# Side-chain substitutions in a minibinder against a GatB/YqeY domain

The site on this GatB/YqeY domain-containing protein from Alphaproteobacteria posed a problem of mixed chemistry. Its helices displayed small nonpolar side chains among charges of both signs, and the neighboring loop exposed hydrophobic groups and backbone. A binder had to cover the nonpolar surface while compensating polar groups for the water they lost.

Target sequence: MPEHHPEPDHAGQMKARMRLDLKEAMKGKRAEEITVLRVLLAAIDNAEAPDIGSAPLQVAGLSNEVERLALSPEKLRAILAAEIADREQAAAQFAPLGQGERAEALLREAEIVRRYCGG

Starting minibinder, 78 residues: MKELFEKNKEIAKKQGLVKEEYDTPSFLAAFLKINGELLYFLYLKKTDMINIVDEDDRRFLVQTTEDFEEVVKYYQSR

Predicted structure:
Amino acid sequence: MPEHHPEPDHAGQMKARMRLDLKEAMKGKRAEEITVLRVLLAAIDNAEAPDIGSAPLQVAGLSNEVERLALSPEKLRAILAAEIADREQAAAQFAPLGQGERAEALLREAEIVRRYCGG
Amino acid sequence: MKELFEKNKEIAKKQGLVKEEYDTPSFLAAFLKINGELLYFLYLKKTDMINIVDEDDRRFLVQTTEDFEEVVKYYQSR
């Protein structure tokens, strides 16, 4: 119990993993992984945005720095599930329009997202 | 705040800083690369707010063009 600090930062740990994976995907020029990882990082960053309570932080550089909200593991999992669902739903719309290549690409992107849904 | 985001994104694009752009139901994003640093320039559709987030999870509130310029200048000078 006293050997570790409070509850781990699940979203921060996941983002750190995603950033490492992004660097490797960039080295390998794996365009689909790069795109998905950038979207996932932005989606988590969007969910962590604090509400502005009041007075603007009209300051240079570091003084407009703010803290992020903590995300529960359940919320993080929901974010990833939504990204998967969006891609699978779009793929289902393109397939009957004769756009099977686009549908398959979206399904591959969904599988990339699934890599981060492990428990 | 969306107009502010779009204006500063276009300025950053003309400077060659924007590598990717994303438009999703919940946010607009521009992925910036400044002096080797990767930054996420975000417009948060639900709250009408603009944030910048770096690779170390530092987050900056952007409410004016000067706020955006100060963050860019900070990363350019590192």

All structures and binding outcomes described here were computed, and none was tested by experiment. Each mutant was made from the current lead, the best design up to that point, and compared with it.

## 1. Tyrosine in place of Met49

With tyrosine in place of Met49 on the binder's fourth strand, predicted binding was essentially unchanged. Methionine had rested against target Asp51 and Ile52, whereas the ring lay against target Ala49, Pro50 and Ile52. A backbone hydrogen bond from binder Asp54 to target Arg19 also disappeared. The exchange apparently balanced out, and the starting design remained the current lead.

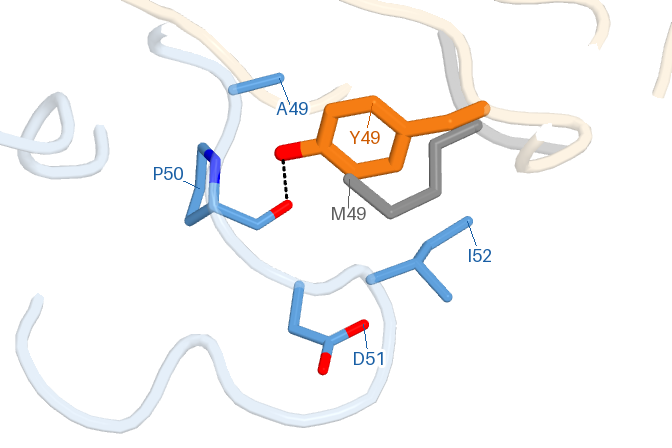
Tyrosine (orange) in place of binder Met49 (gray), with target Ala49, Pro50, Asp51 and Ile52 in blue. Dashes in these pictures mark polar contacts in a single prediction; only those that persist from model to model count as bonds in the text.

## 2. Asparagine in place of Tyr40

The mutant with asparagine in place of Tyr40, on the third strand, was expected to be a much stronger binder and became the current lead. Tyrosine had packed against target Leu41. Asparagine instead touched target Ala42 and hydrogen-bonded to target Asp45, while binder Glu70 gained contact with target Leu62. The compact amide probably helped by giving a hydrogen-bond donor to a carboxylate flanked by nonpolar binder residues.

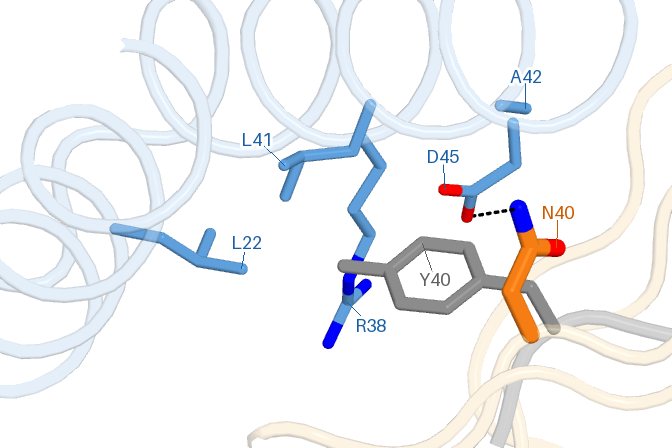
Asparagine in place of binder Tyr40, with target Leu41, Ala42 and Asp45.

## 3. Glutamate in place of Lys19

Glutamate in place of Lys19, on the first strand, gave a stronger predicted binder and was carried forward. Lysine had only grazed target Arg38, another positive residue, whereas glutamate formed a salt bridge with it. Charge complementarity was the likely benefit.

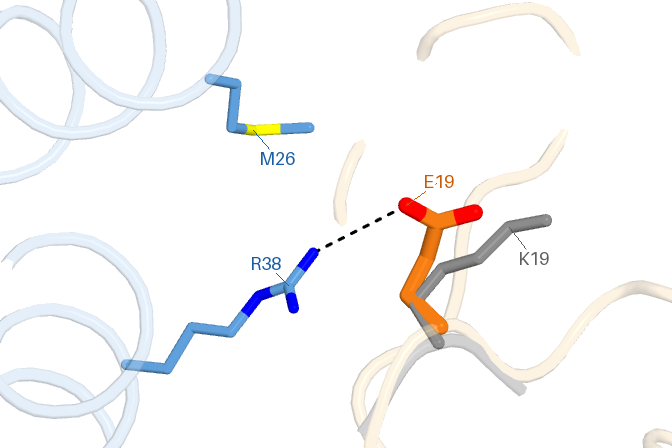
Glutamate in place of binder Lys19, with target Met26 and Arg38.

## 4. Lysine in place of Pro25 and serine in place of Asp57

Together, lysine in place of Pro25 and serine in place of Asp57 were expected to make a stronger binder, and both entered the current lead. Binder position 25, in a loop, had no consistent target contact before or after. On the fifth strand, aspartate had formed salt bridges with target Lys15, Arg19 and Arg68, but also sat near target Asp9, Asp45 and Glu48. Serine hydrogen-bonded to Lys15 and stayed against Arg68. A neutral hydroxyl may have suited these mixed charges, although other contacts shifted and neither substitution was tried alone.

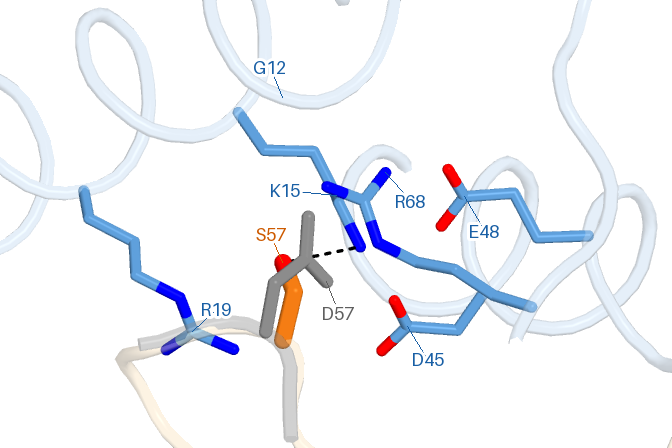
Serine in place of binder Asp57, with target Lys15, Arg19, Asp45, Glu48 and Arg68.

## 5. Lysine in place of Val53

A much weaker binder was expected from lysine in place of Val53, on the fourth strand. Valine had packed against target Asp45. Lysine added a salt bridge to that residue but brought its charge near target Lys15, and the bridge from binder Glu20 to target Arg38 was lost amid other rearrangements. Repulsion and extra length plausibly outweighed the new pairing, and valine was retained.

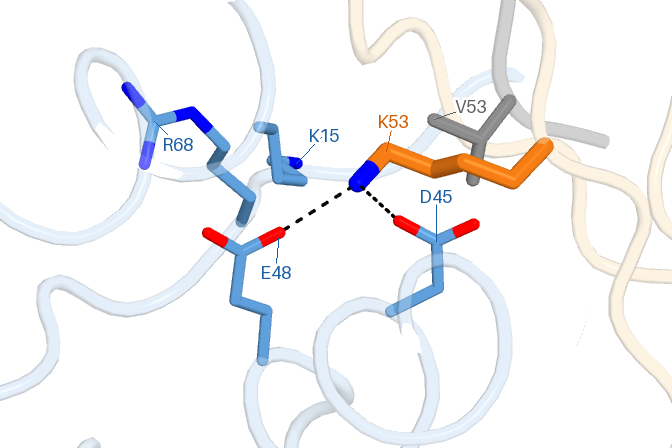
Lysine in place of binder Val53, with target Lys15, Asp45, Glu48 and Arg68.

## 6. Methionine in place of Asn40

Methionine in place of Asn40 was expected to yield a far weaker binder and was dropped. It settled against target Leu41 and Ala42, giving up the hydrogen bond to target Asp45. Tyrosine had likewise offered packing without that bond, suggesting that a short polar partner mattered more here than nonpolar bulk.

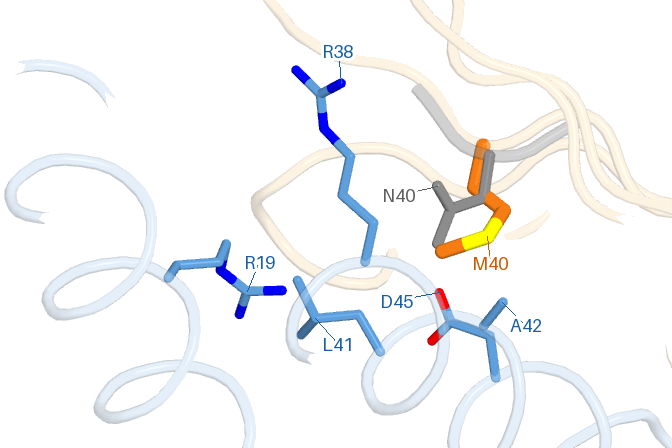
Methionine in place of binder Asn40, with target Leu41, Ala42 and Asp45.

## 7. Isoleucine in place of Leu38 and tyrosine in place of Leu61

This mutant combined isoleucine in place of Leu38 with tyrosine in place of Leu61 and was expected to be a weaker binder, so neither was kept. On the third strand, isoleucine lost leucine's faint contact with target Leu22 and Met26. On the fifth, tyrosine preserved the backbone hydrogen bonds to target Asn64 and added packing against target Val66. These modest changes did not explain the decline or single out either substitution.

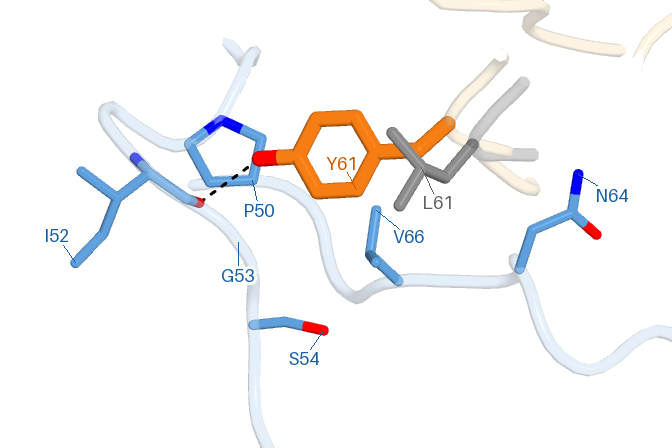
Tyrosine in place of binder Leu61, with target Pro50, Ile52, Asn64 and Val66.

## 8. Glutamate in place of Arg59

With glutamate in place of Arg59, on the fifth strand, the design was expected to be a much weaker binder. Arginine had lain against target Glu48, Ala49, Pro50 and Val66, forming a salt bridge with Glu48, a hydrogen bond to the backbone of target Asp45 and a backbone pairing with Val66. Glutamate traded all of these for packing and a salt bridge with target Arg68. That was apparently poor compensation, and arginine stayed.

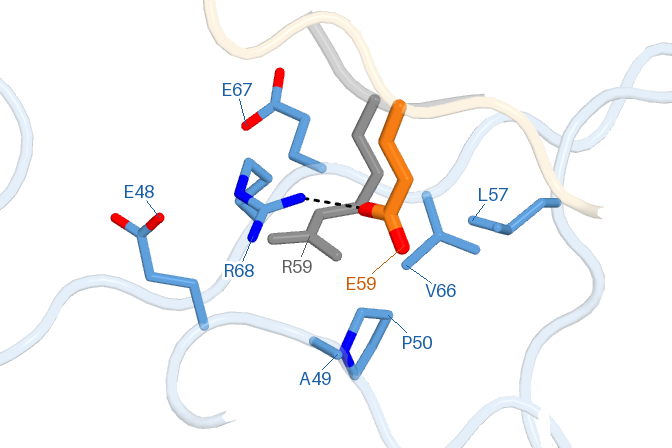
Glutamate in place of binder Arg59, with target Glu48, Ala49, Pro50, Val66 and Arg68.

## 9. Lysine in place of Glu70

Lysine in place of Glu70, on the binder's second helix, left expected binding about the same and was not adopted. Glutamate had brushed target Ser63, and lysine hydrogen-bonded to it. Such a bond may have gained little over the ones both groups could make with water.

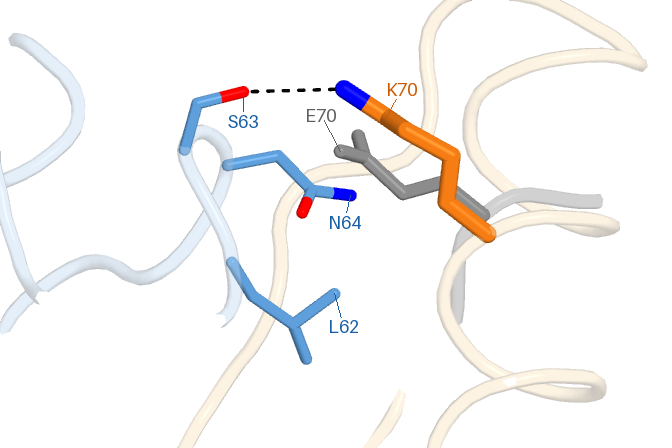
Lysine in place of binder Glu70, with target Leu62, Ser63 and Asn64.

## 10. Serine in place of Arg58 and glutamate in place of Asp67

Pairing serine in place of Arg58 with glutamate in place of Asp67 gave a weaker predicted binder, leaving the current lead unchanged. The fifth-strand arginine had packed against target Glu65 and formed a salt bridge with it, while serine scarcely reached it. Binder position 67, on the second helix, only skimmed target Asn64 in either form. The lost bridge was the likelier cause, though the substitutions were not separated.

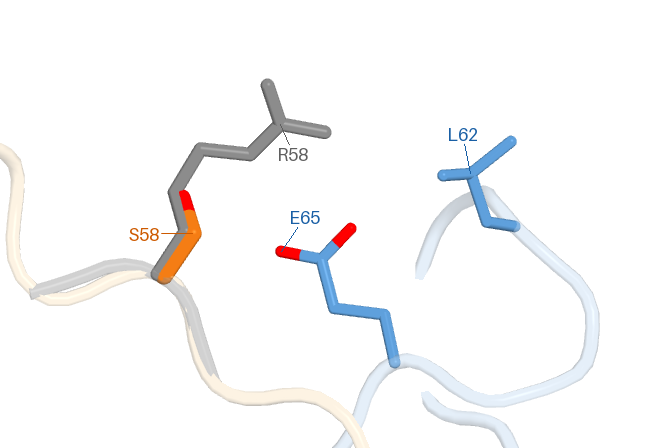
Serine in place of binder Arg58, with target Leu62 and Glu65.

## 11. Aspartate in place of Phe31

Aspartate in place of Phe31, on the second strand, was expected to produce a far weaker binder and was set aside. The ring had covered target Arg38 and Ala42. Aspartate formed a salt bridge with Arg38 but no longer reached Ala42. Broad nonpolar contact seemed more valuable here than another acid near that arginine.

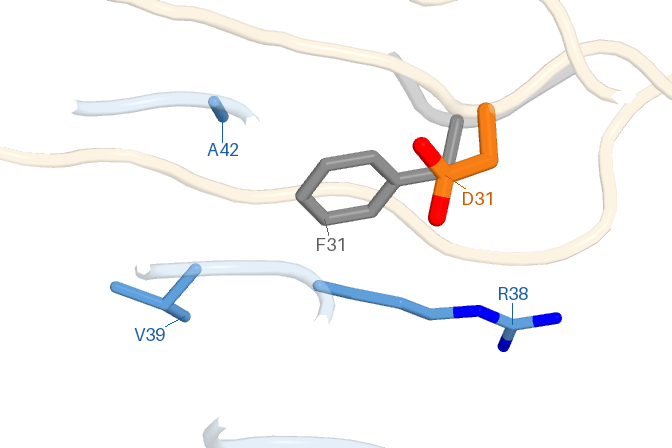
Aspartate in place of binder Phe31, with target Arg38, Val39 and Ala42.

## 12. Lysine in place of Arg59

The mutant carrying lysine in place of Arg59 was expected to be a much weaker binder and was not kept. Lysine retained the backbone pairing with target Val66, touched target Arg68 and hydrogen-bonded to the backbone of target Glu48. It lost the salt bridge, the bond to target Asp45 and the packing against target Glu48, Ala49 and Pro50. Positive charge alone was evidently insufficient.

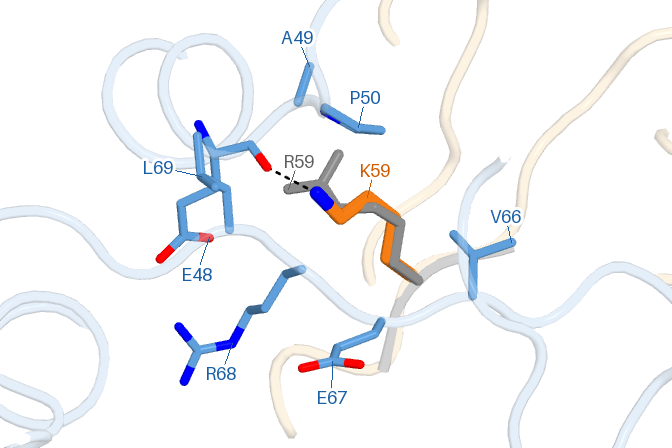
Lysine in place of binder Arg59, with target Glu48, Ala49, Pro50, Val66 and Arg68.

## 13. Aspartate in place of Arg59

For aspartate in place of Arg59, the prediction was a far weaker binder, and the current lead stood. Aspartate kept the contacts with target Val66 and touched target Arg68, but lost those with target Asp45, Glu48, Ala49 and Pro50. It was probably too short to span this patch and poorly matched to its acids.

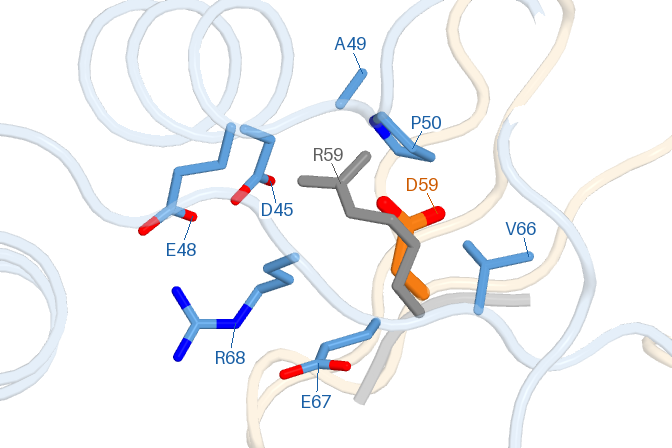
Aspartate in place of binder Arg59, with target Asp45, Glu48, Val66 and Arg68.

## 14. Alanine in place of Tyr22

Alanine in place of Tyr22, on the first strand, was expected to give a stronger binder and joined the current lead. Tyrosine had leaned on target Thr35 and Val39, whereas alanine made only glancing contact with Val39. Binder Glu20 now packed against Thr35, and binder Lys25 reached target Asp86, though binder Leu44 left target Ala49. Removing the ring may have let neighboring residues settle more favorably.

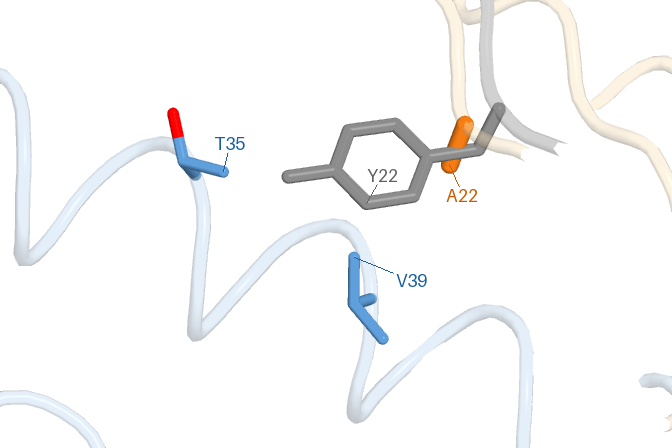
Alanine in place of binder Tyr22, with target Thr35 and Val39.

## 15. Asparagine in place of Val53

With asparagine in place of Val53, a much weaker binder was expected, so valine remained. Valine had rested against target Asp45, but the mutant could not be placed reliably on the target, leaving no new contacts to interpret. Valine generally favors strands more than asparagine or lysine does, so it may also have supported the binder's local shape.

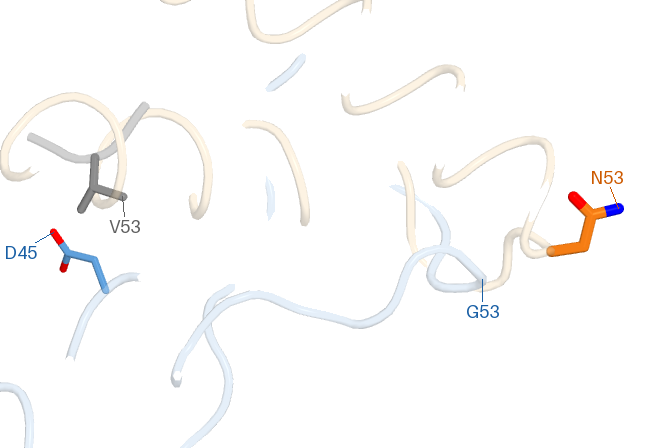
Asparagine in place of binder Val53, overlaid on the earlier design's pose, with target Asp45 and Gly53.

## 16. Methionine in place of Arg59

The mutant with methionine in place of Arg59 was expected to bind about as well as the current lead, which kept arginine. Methionine lacked the salt bridge and the hydrogen bond to target Asp45, yet packed against target Glu48, Ala49, Val66 and Arg68 and preserved the backbone pairing with Val66. Glutamate, lysine and aspartate had all lost the packing against Glu48 and Ala49, which suggested that covering this surface mattered more than carrying a positive charge.

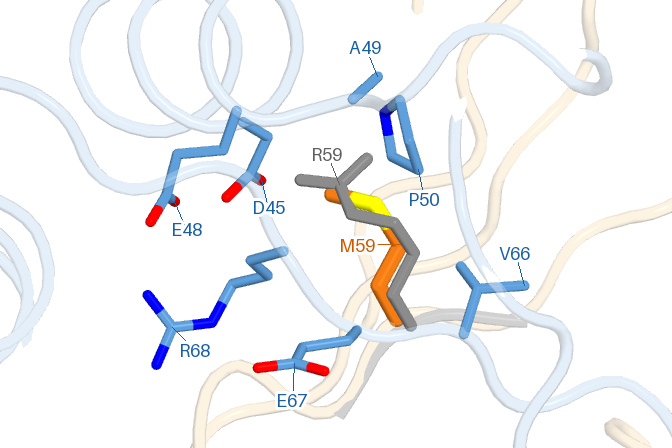
Methionine in place of binder Arg59, with target Glu48, Ala49, Val66 and Arg68.

## The overall best design

Mutant 14 ranked highest and was expected to be a much stronger binder than the start, with a confidently modeled interface. It carried the substituted residues Glu19, Ala22, Lys25, Asn40 and Ser57.

Final sequence: MKELFEKNKEIAKKQGLVEEEADTKSFLAAFLKINGELLNFLYLKKTDMINIVDEDSRRFLVQTTEDFEEVVKYYQSR

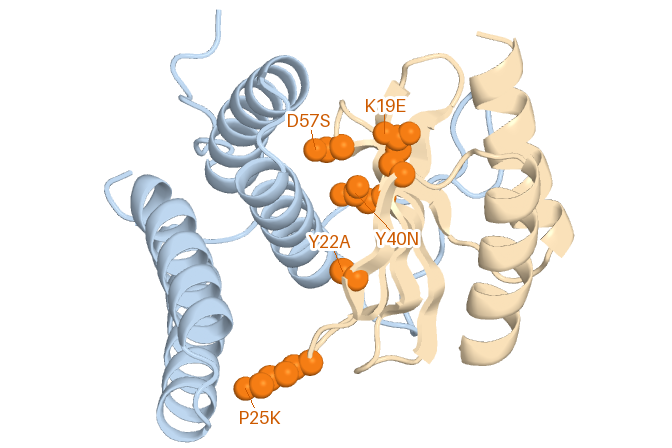
The final complex, with the target pale blue, the binder pale orange and side chains that differ from the start as orange spheres.

## What the target wanted from a binder

Against the target's helices, the predictions favored nonpolar cover with well-placed polar groups. On the binder, that meant an aromatic ring at 31, valine at 53, a short amide at 40 facing target Asp45, and an acid at 19 facing target Arg38. A small residue was preferred at binder position 22, while neutral Ser57 was favored in combination with Lys25.

Along the target's loop, the favored designs paired their fifth-strand backbone with target Asn64 and Val66 and placed a long side chain, arginine or methionine, at 59. Binder Arg58 probably helped through target Glu65. Binder Glu20, Phe27 and Phe60 also carried modeled contacts but were never varied.

The predictions argued against tyrosine or methionine at binder position 40, lysine or asparagine at 53, aspartate at 31, and lysine or an acid at 59. They favored a new salt bridge where it replaced a marginal contact, and disfavored those that came at the cost of established packing.